Nanobody variants against ribosomal RNA small subunit methyltransferase G

The target is ribosomal RNA small subunit methyltransferase G from Cyanophyceae.

Target sequence: MPFSDLPNAAEIWQNTLAWQPNEQQQQKFAAFYQAMLTANSQFNLTRITDAKDFWEKHLWDALSGIQPWLTDLTLNPGALVVDIGSGAGVPGIPVALARPDWQVTLLEARRKKVSFLESLPQLLGLTNVNAVWSRAEDYHPQASFDLALVRAVGNIQQCLHFALPLVKPGGLVILYRGQFQASDNHDLEKELSHWQATLEQVLSWQTPLTGGTRHCLLIRRPGHAPRPH

Starting nanobody, numbered sequentially along the chain: EVQLVESGGGVVQPGGSLRLSCAASGFTFSNSAMYWYRQAAGIERELIARISSVGRTAYVDSVKGRFTISRDNSENTMYLQMNSLRAEDTGLYYCAAIEFGSGPFSFRQYWGQGTLVTVSS

Co-folded model of the target and the binder:
Amino acid sequence: MPFSDLPNAAEIWQNTLAWQPNEQQQQKFAAFYQAMLTANSQFNLTRITDAKDFWEKHLWDALSGIQPWLTDLTLNPGALVVDIGSGAGVPGIPVALARPDWQVTLLEARRKKVSFLESLPQLLGLTNVNAVWSRAEDYHPQASFDLALVRAVGNIQQCLHFALPLVKPGGLVILYRGQFQASDNHDLEKELSHWQATLEQVLSWQTPLTGGTRHCLLIRRPGHAPRPH
Amino acid sequence: EVQLVESGGGVVQPGGSLRLSCAASGFTFSNSAMYWYRQAAGIERELIARISSVGRTAYVDSVKGRFTISRDNSENTMYLQMNSLRAEDTGLYYCAAIEFGSGPFSFRQYWGQGTLVTVSS
Repeated sequence: MPFSDLPNAAEIWQNTLAWQPNEQQQQKFAAFYQAMLTANSQFNLTRITDAKDFWEKHLWDALSGIQPWLTDLTLNPGALVVDIGSGAGVPGIPVALARPDWQVTLLEARRKKVSFLESLPQLLGLTNVNAVWSRAEDYHPQASFDLALVRAVGNIQQCLHFALPLVKPGGLVILYRGQFQASDNHDLEKELSHWQATLEQVLSWQTPLTGGTRHCLLIRRPGHAPRPH
Repeated sequence: EVQLVESGGGVVQPGGSLRLSCAASGFTFSNSAMYWYRQAAGIERELIARISSVGRTAYVDSVKGRFTISRDNSENTMYLQMNSLRAEDTGLYYCAAIEFGSGPFSFRQYWGQGTLVTVSS
């Protein structure tokens, strides 16, 4: 089993995210890893091939962004989620596995990656995942998702440009970042003001195996004002 | 204004018991997940127990079977019953809350000031 060499994985999940996968989810995580390795042998899908790196950088990192909603499945039931520039299916696939009641769209502009993503629902037994071959700016209908996830896509300006139009008014965007410095705060505030968006929370993490720094920026699209009539 | 006020800390012998309380005000306690963290001197704060808004509990392995988290929504109070205390349980114990709102993915996070637990002979 590809993750059997992590003897304290359950403790790591609990201590960092207050959550751990059940047996079915663990099996599907392993199947996802094997599917990625198989696809990578056919084309350059990802540079991450080691099991421990996959676990931390793809599984753990993906779920860190939704930690507030991992432990109680009654929170945001049936949410419509988009993973923009999904690549190898991260963060979208781990999120779909952890929240089977959410509907996750894997948005990807590159055809070979989409073909891989299209294979995953059947391979993993997922009914809550749909892969879409599209650029984010070309996706319709706009303003359709409750939550947008963005990892490994350009600078903050590009991330907001792609994500904010796709979430509903009052919807949330989660940006997965490594470094988030004081200078980034100033530049971020400028971009938020331009979009009339709000940075509601920054989740900060130390990666459990490698000790690196990760951040998730939780950004709110402006909502509708209440109508008087 | 939001307040989380921990109480019940103190000095106790190994093998002894303490009950911590976290009194909450200024937010909707019944729509909140509640957490206990502890921080020993010179190390990072660690999550030790949680209780969801619907009463589901989880514990880190080091406290399973010895600690019990509970909540009383009518009193806006969370508890931590700590039995069979050990020297390594010494530290500052923090209450934390995530209050879920009515909007999509709406939440706010709050922290208490902490209550000190010392386990020594």

All structures and changes in binding described here are predicted by a computational model, and none is measured.

1. The first candidate carries F100W in the binder's CDR3 loop, where Phe100 rests against the target's Trp69 and Leu75. Predicted affinity falls sharply, and the starting design remains the running best. The model cannot place the variant on the target with confidence, so there are no new contacts to read. Tryptophan is aromatic like phenylalanine, but its double ring may be too large or the wrong shape for this site.

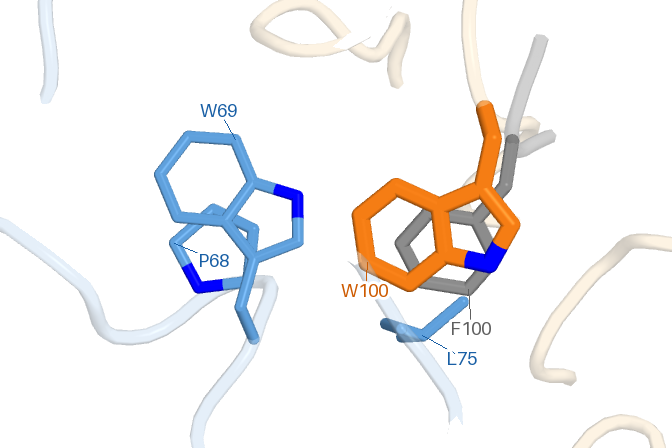
F100W laid onto the earlier design's pose, with the old side chain in gray, the new one in orange and target residues Pro68, Trp69 and Leu75 in blue. Throughout, dashed lines are the polar contacts of just the one model drawn; the discussion ignores those that don't recur across predictions.

2. In CDR2, R50W replaces an arginine that hydrogen-bonds to the backbone of the target's Ala18 and lies against its Thr71. The candidate ranks about level with the running best, and Arg50 stays. Trp50 loses the hydrogen bond but touches both Ala18 and Thr71, which suggests that a broad ring covering the same residues can make up for it.

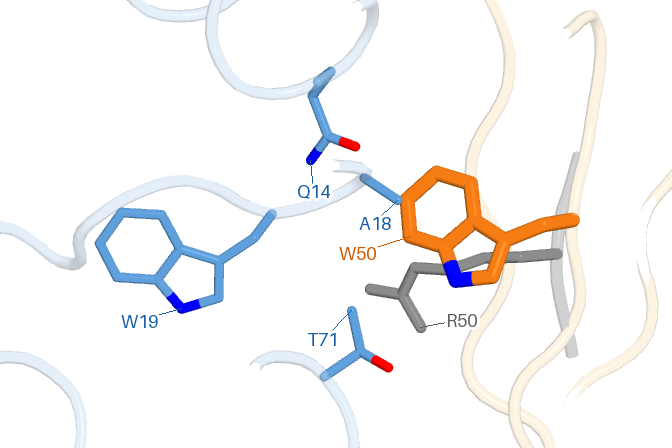
R50W beside target residues Gln14, Ala18, Trp19 and Thr71.

3. P104N changes a CDR3 proline whose backbone forms a hydrogen bond with the target's Arg220. Predicted binding is weaker, and the mutation is dropped. Asn104 keeps that bond, touches the target's Asp146 and bonds to the backbone of its Gly170, but the whole binder shifts. Binder Arg50 gains a bond to the backbone of target Thr16, and binder Arg56 meets target Thr71, while the binder's Leu47, Arg50 and Phe107 lose their packing against Ala18, Thr71 and Pro68, respectively. The shift probably costs more than the added contacts return.

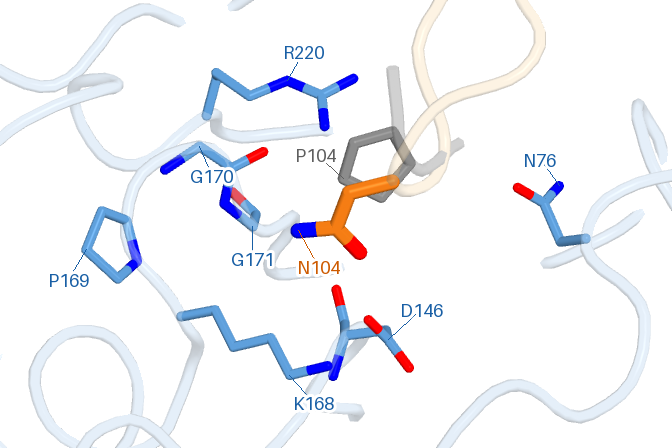
P104N with nearby target residues, including Asp146, Gly170 and Arg220.

4. G103R puts a side chain on a CDR3 glycine that has no consistent contact with the target. Predicted affinity rises, and this candidate becomes the running best. Arg103 forms a salt bridge with the target's Glu200 and lies along its Arg220, despite their like charges. These contacts may contribute, but simply replacing a flexible glycine could also steady the loop, and this comparison cannot separate the two effects.

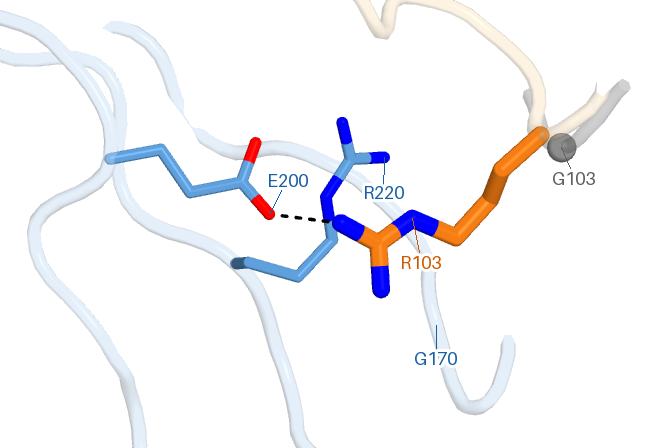
G103R near target residues Gly170, Glu200 and Arg220.

5. S53R lengthens a CDR2 serine that only grazes the target's Asp72. By the model, the candidate is more likely to bind, so Arg53 joins Arg103 in the running best. The new arginine reaches three residues of one target loop, forming a salt bridge with Asp72, hydrogen-bonding to Thr74 and leaning on Leu75. The binder's Phe107 also picks up a contact with target Leu203. A long, positive side chain appears to suit an acidic spot that serine can hardly reach.

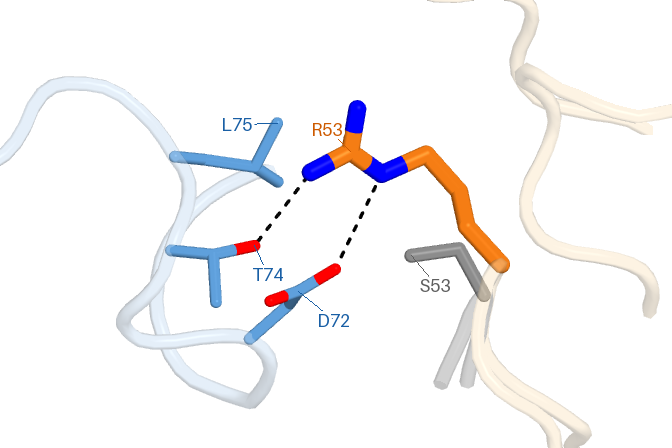
S53R with target residues Asp72, Thr74 and Leu75.

6. P104E places an acid at the CDR3 proline that bonds through its backbone to the target's Arg220. Predicted binding is essentially unchanged, and the running best keeps Pro104. Glu104 preserves the backbone bond but sits near the like charge of target Asp146, and binder Phe107 loses its contact with target Leu203. The proline ring therefore seems dispensable, and the earlier result with asparagine more plausibly reflects that variant's shifted pose.

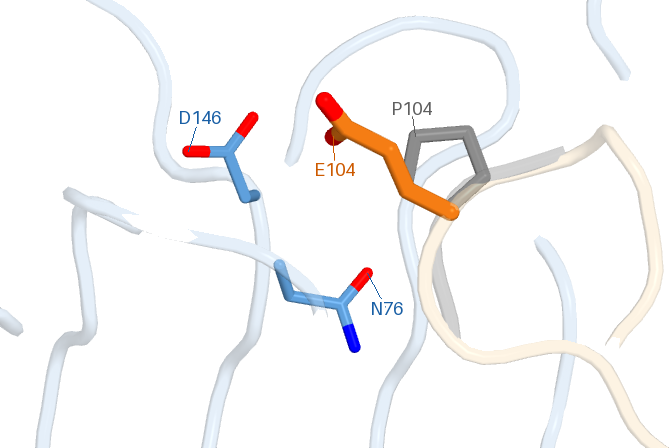
P104E beside target residues Asn76 and Asp146.

7. F100L substitutes leucine for the CDR3 phenylalanine, which in the running best touches the target's Pro68, Trp69 and Leu75. The candidate ranks far lower and is set aside. Leu100 reaches only Leu75, and binder Arg53 loses its own contact with that residue, although binder Arg103 gains a hydrogen bond to the backbone of target Gly223. Since both tryptophan and leucine fare badly, the site seems to need the size and flat shape of a phenyl ring as well as its nonpolar character.

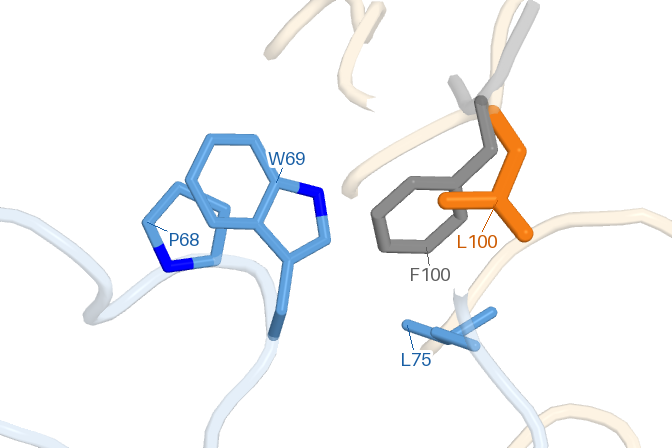
F100L with target residues Pro68, Trp69 and Leu75.

8. F105T alters a CDR3 phenylalanine nestled among the target's Trp69, Asn76, Ala79, Trp102, Asp146, Leu147 and Leu172, with its backbone bonded to Asn76 and Arg220. Predicted binding is much weaker, so Phe105 is retained. No reliable arrangement of the complex emerges for the variant. A small, polar threonine presumably leaves this largely hydrophobic pocket unfilled and deprives the loop of an anchor.

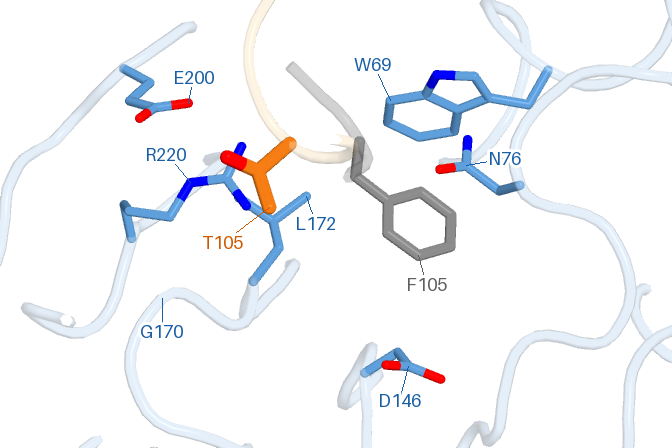
F105T laid onto the earlier design's pose, among target residues including Trp69, Asn76, Asp146, Leu172 and Arg220.

9. A58L enlarges a CDR2 alanine that makes only glancing contact with the target's Gln14. Predicted affinity rises steeply, and the running best now carries Leu58 along with Arg53 and Arg103. The leucine fits against the target's Gln14, Ala18 and Trp19, while the binder's framework residue Asp61 gains hydrogen bonds to Gln14 through both backbone and side chain. The larger nonpolar group probably fills space that alanine leaves empty, and it may help seat the adjoining framework.

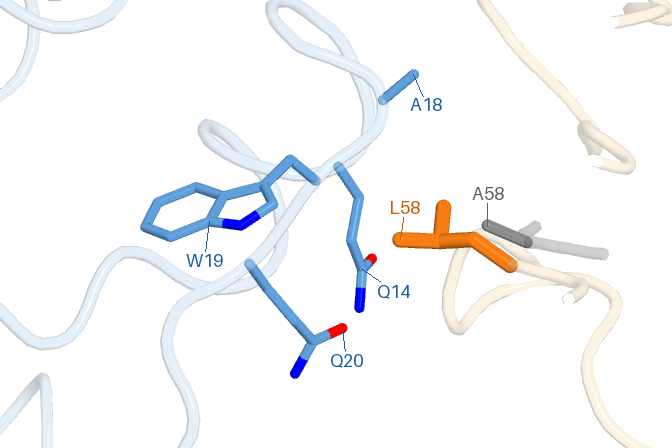
A58L beside target residues Gln14, Ala18, Trp19 and Gln20.

10. R103M removes the charge from the CDR3 arginine that pairs with the target's Glu200 and lies along its Arg220. The ranking hardly moves, and Arg103 is kept. Met103 rests on target Gly170 and Arg220, with neither the salt bridge nor the close approach of two positive charges. The salt bridge thus appears unnecessary, perhaps because the neighboring repulsion offsets much of its value.

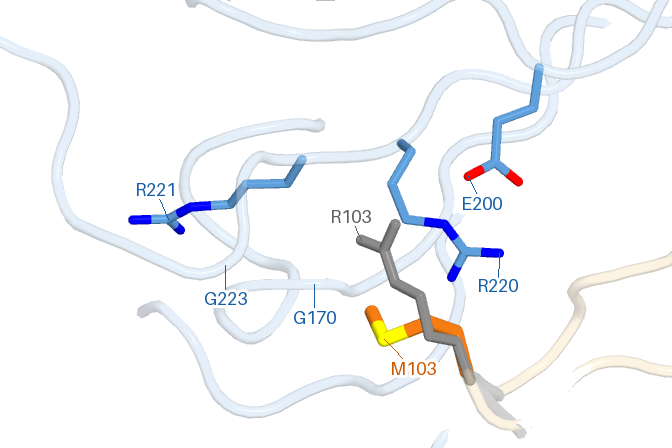
R103M with target residues including Gly170, Glu200 and Arg220.

11. F107N exchanges a CDR3 phenylalanine that contacts the target's Pro68, Trp69, Gln201 and Leu218 and also bonds to Gln201 through its backbone. The model finds this candidate far less likely to bind, and the running best stands. The variant's position on the target is too uncertain for contacts to be assigned. A short, polar amide is probably a poor cover for the nonpolar surface presented by proline, tryptophan and leucine.

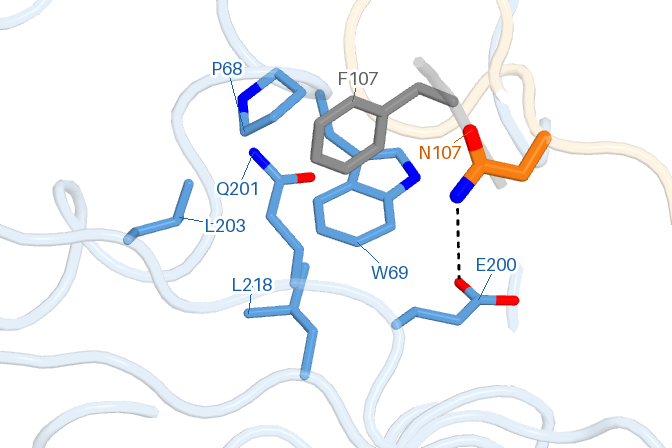
F107N with target residues including Pro68, Trp69, Gln201 and Leu218.

12. V54I adds one carbon to a CDR2 valine that just brushes the target's Asp72 and Thr74. Predicted affinity holds about steady, and Val54 remains. Ile54 makes firmer contact with Asp72, but a little more hydrocarbon against a charged residue would be expected to offer little.

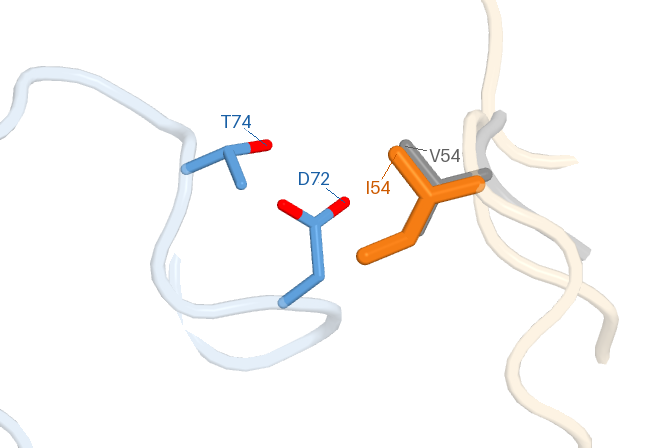
V54I beside target residues Asp72 and Thr74.

13. R50E reverses the charge of the CDR2 arginine that bonds to the backbone of target Ala18 and rests on target Thr71. The candidate ranks lower and is not carried forward. Glu50 hydrogen-bonds to Thr71 but no longer engages Ala18. Elsewhere, binder Arg56 gains a bond to the Thr71 backbone, and binder Ser52 loses contact with target Asp72. Arginine and tryptophan both span Ala18 and Thr71, so that reach may matter more than positive charge. A carboxylate also cannot donate a hydrogen bond to a backbone carbonyl as arginine can.

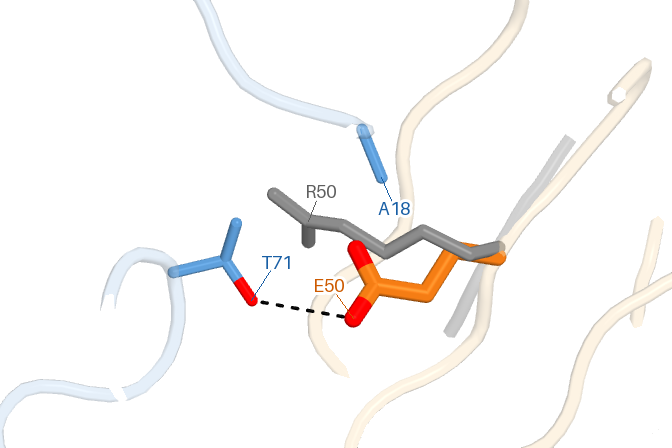
R50E with target residues Ala18 and Thr71.

14. R103Y brings an aromatic ring to the CDR3 position where arginine meets the target's Glu200 and Arg220. Predicted binding is about as strong as before, and the running best is unchanged. Tyr103 makes no lasting contact with the target. The backbone of binder Leu47 gains a hydrogen bond to target Asn15, while binder Ser52 parts from target Asp72. Direct contacts do not explain why arginine, methionine and tyrosine rank alike. Their shared advantage may be that each restricts the loop more than glycine does.

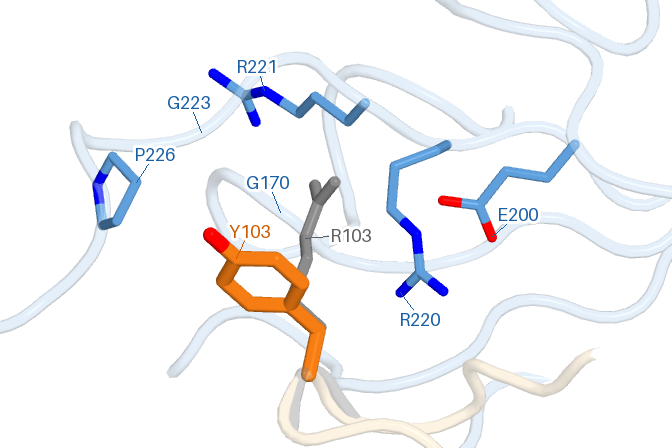
R103Y near target residues including Gly170, Glu200, Arg220 and Pro226.

15. F107H puts a smaller, polar ring in place of the CDR3 phenylalanine that covers the target's Pro68, Trp69, Gln201 and Leu218. Predicted affinity falls a long way, and Phe107 stays. As with asparagine here, the model yields no trustworthy placement of the binder. Aromaticity alone seems insufficient, and the patch probably needs the larger, more hydrophobic face of phenylalanine.

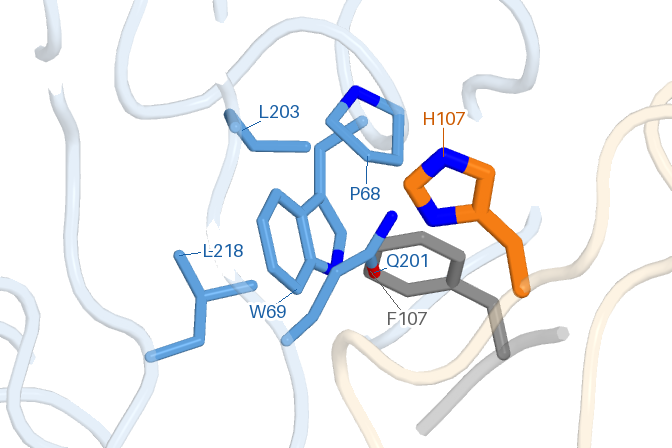
F107H with target residues Pro68, Trp69, Gln201, Leu203 and Leu218.

16. F100L is made again, now with Leu58 present, at the CDR3 phenylalanine that still touches the target's Pro68, Trp69 and Leu75. Predicted binding is far weaker, and the mutation is discarded. Once more Leu100 holds only Leu75, and binder Arg53 loses its packing against that residue. The repeated pattern suggests that better contact around position 58 does not relieve the need for a ring that reaches Pro68 and Trp69.

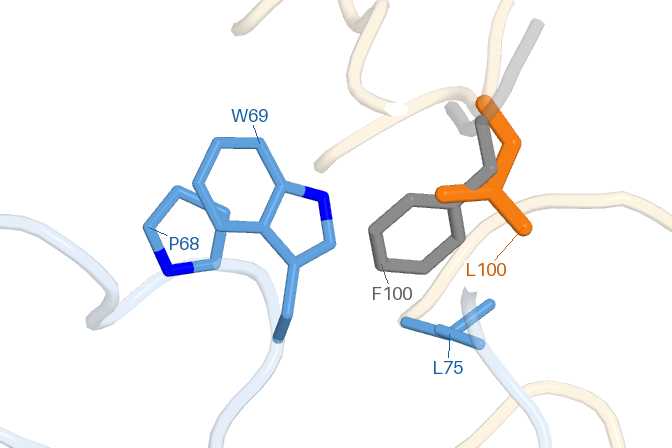
F100L beside target residues Pro68, Trp69 and Leu75.

The best design of the series is candidate 9, which combines S53R, A58L and G103R and ranks far higher than the starting nanobody. Its interface is predicted with confidence.

Final sequence: EVQLVESGGGVVQPGGSLRLSCAASGFTFSNSAMYWYRQAAGIERELIARISRVGRTLYVDSVKGRFTISRDNSENTMYLQMNSLRAEDTGLYYCAAIEFGSRPFSFRQYWGQGTLVTVSS

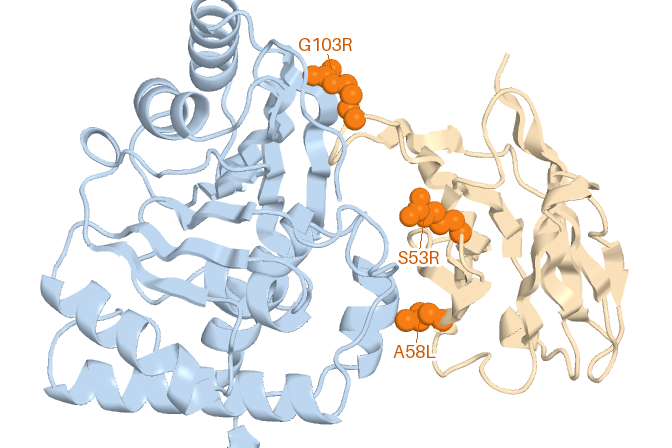
The whole final complex, with the target in pale blue, the binder in pale orange and the side chains that differ from the start as orange spheres.

Against this target, the predictions favor a binder built around three CDR3 phenylalanines, all touching the target's Trp69. Phe100 also covers Pro68 and Leu75, Phe105 fills the pocket lined by Trp102, Leu147 and Leu172, and Phe107 extends to Gln201 and Leu218. Every replacement tried carries a large predicted penalty, so the residues to avoid are tryptophan or leucine at 100, threonine at 105, and asparagine or histidine at 107.

In CDR2, the predictions favor side chains long enough to reach a chemically matching surface: a nonpolar leucine at 58 against the target's Gln14, Ala18 and Trp19, and a positive arginine at 53 against its Asp72 loop. Position 50 does best with a residue that spans target Ala18 and Thr71, as arginine and tryptophan do, and glutamate is disfavored there. A little extra bulk at 54 brings no predicted gain.

The binder's positions 103 and 104 are more tolerant. The model prefers arginine to glycine at 103, but methionine and tyrosine serve about equally well, so a salt bridge appears optional. At 104 it accepts proline or glutamate and disfavors asparagine, whose extra local contacts come with a shifted pose and lost packing elsewhere.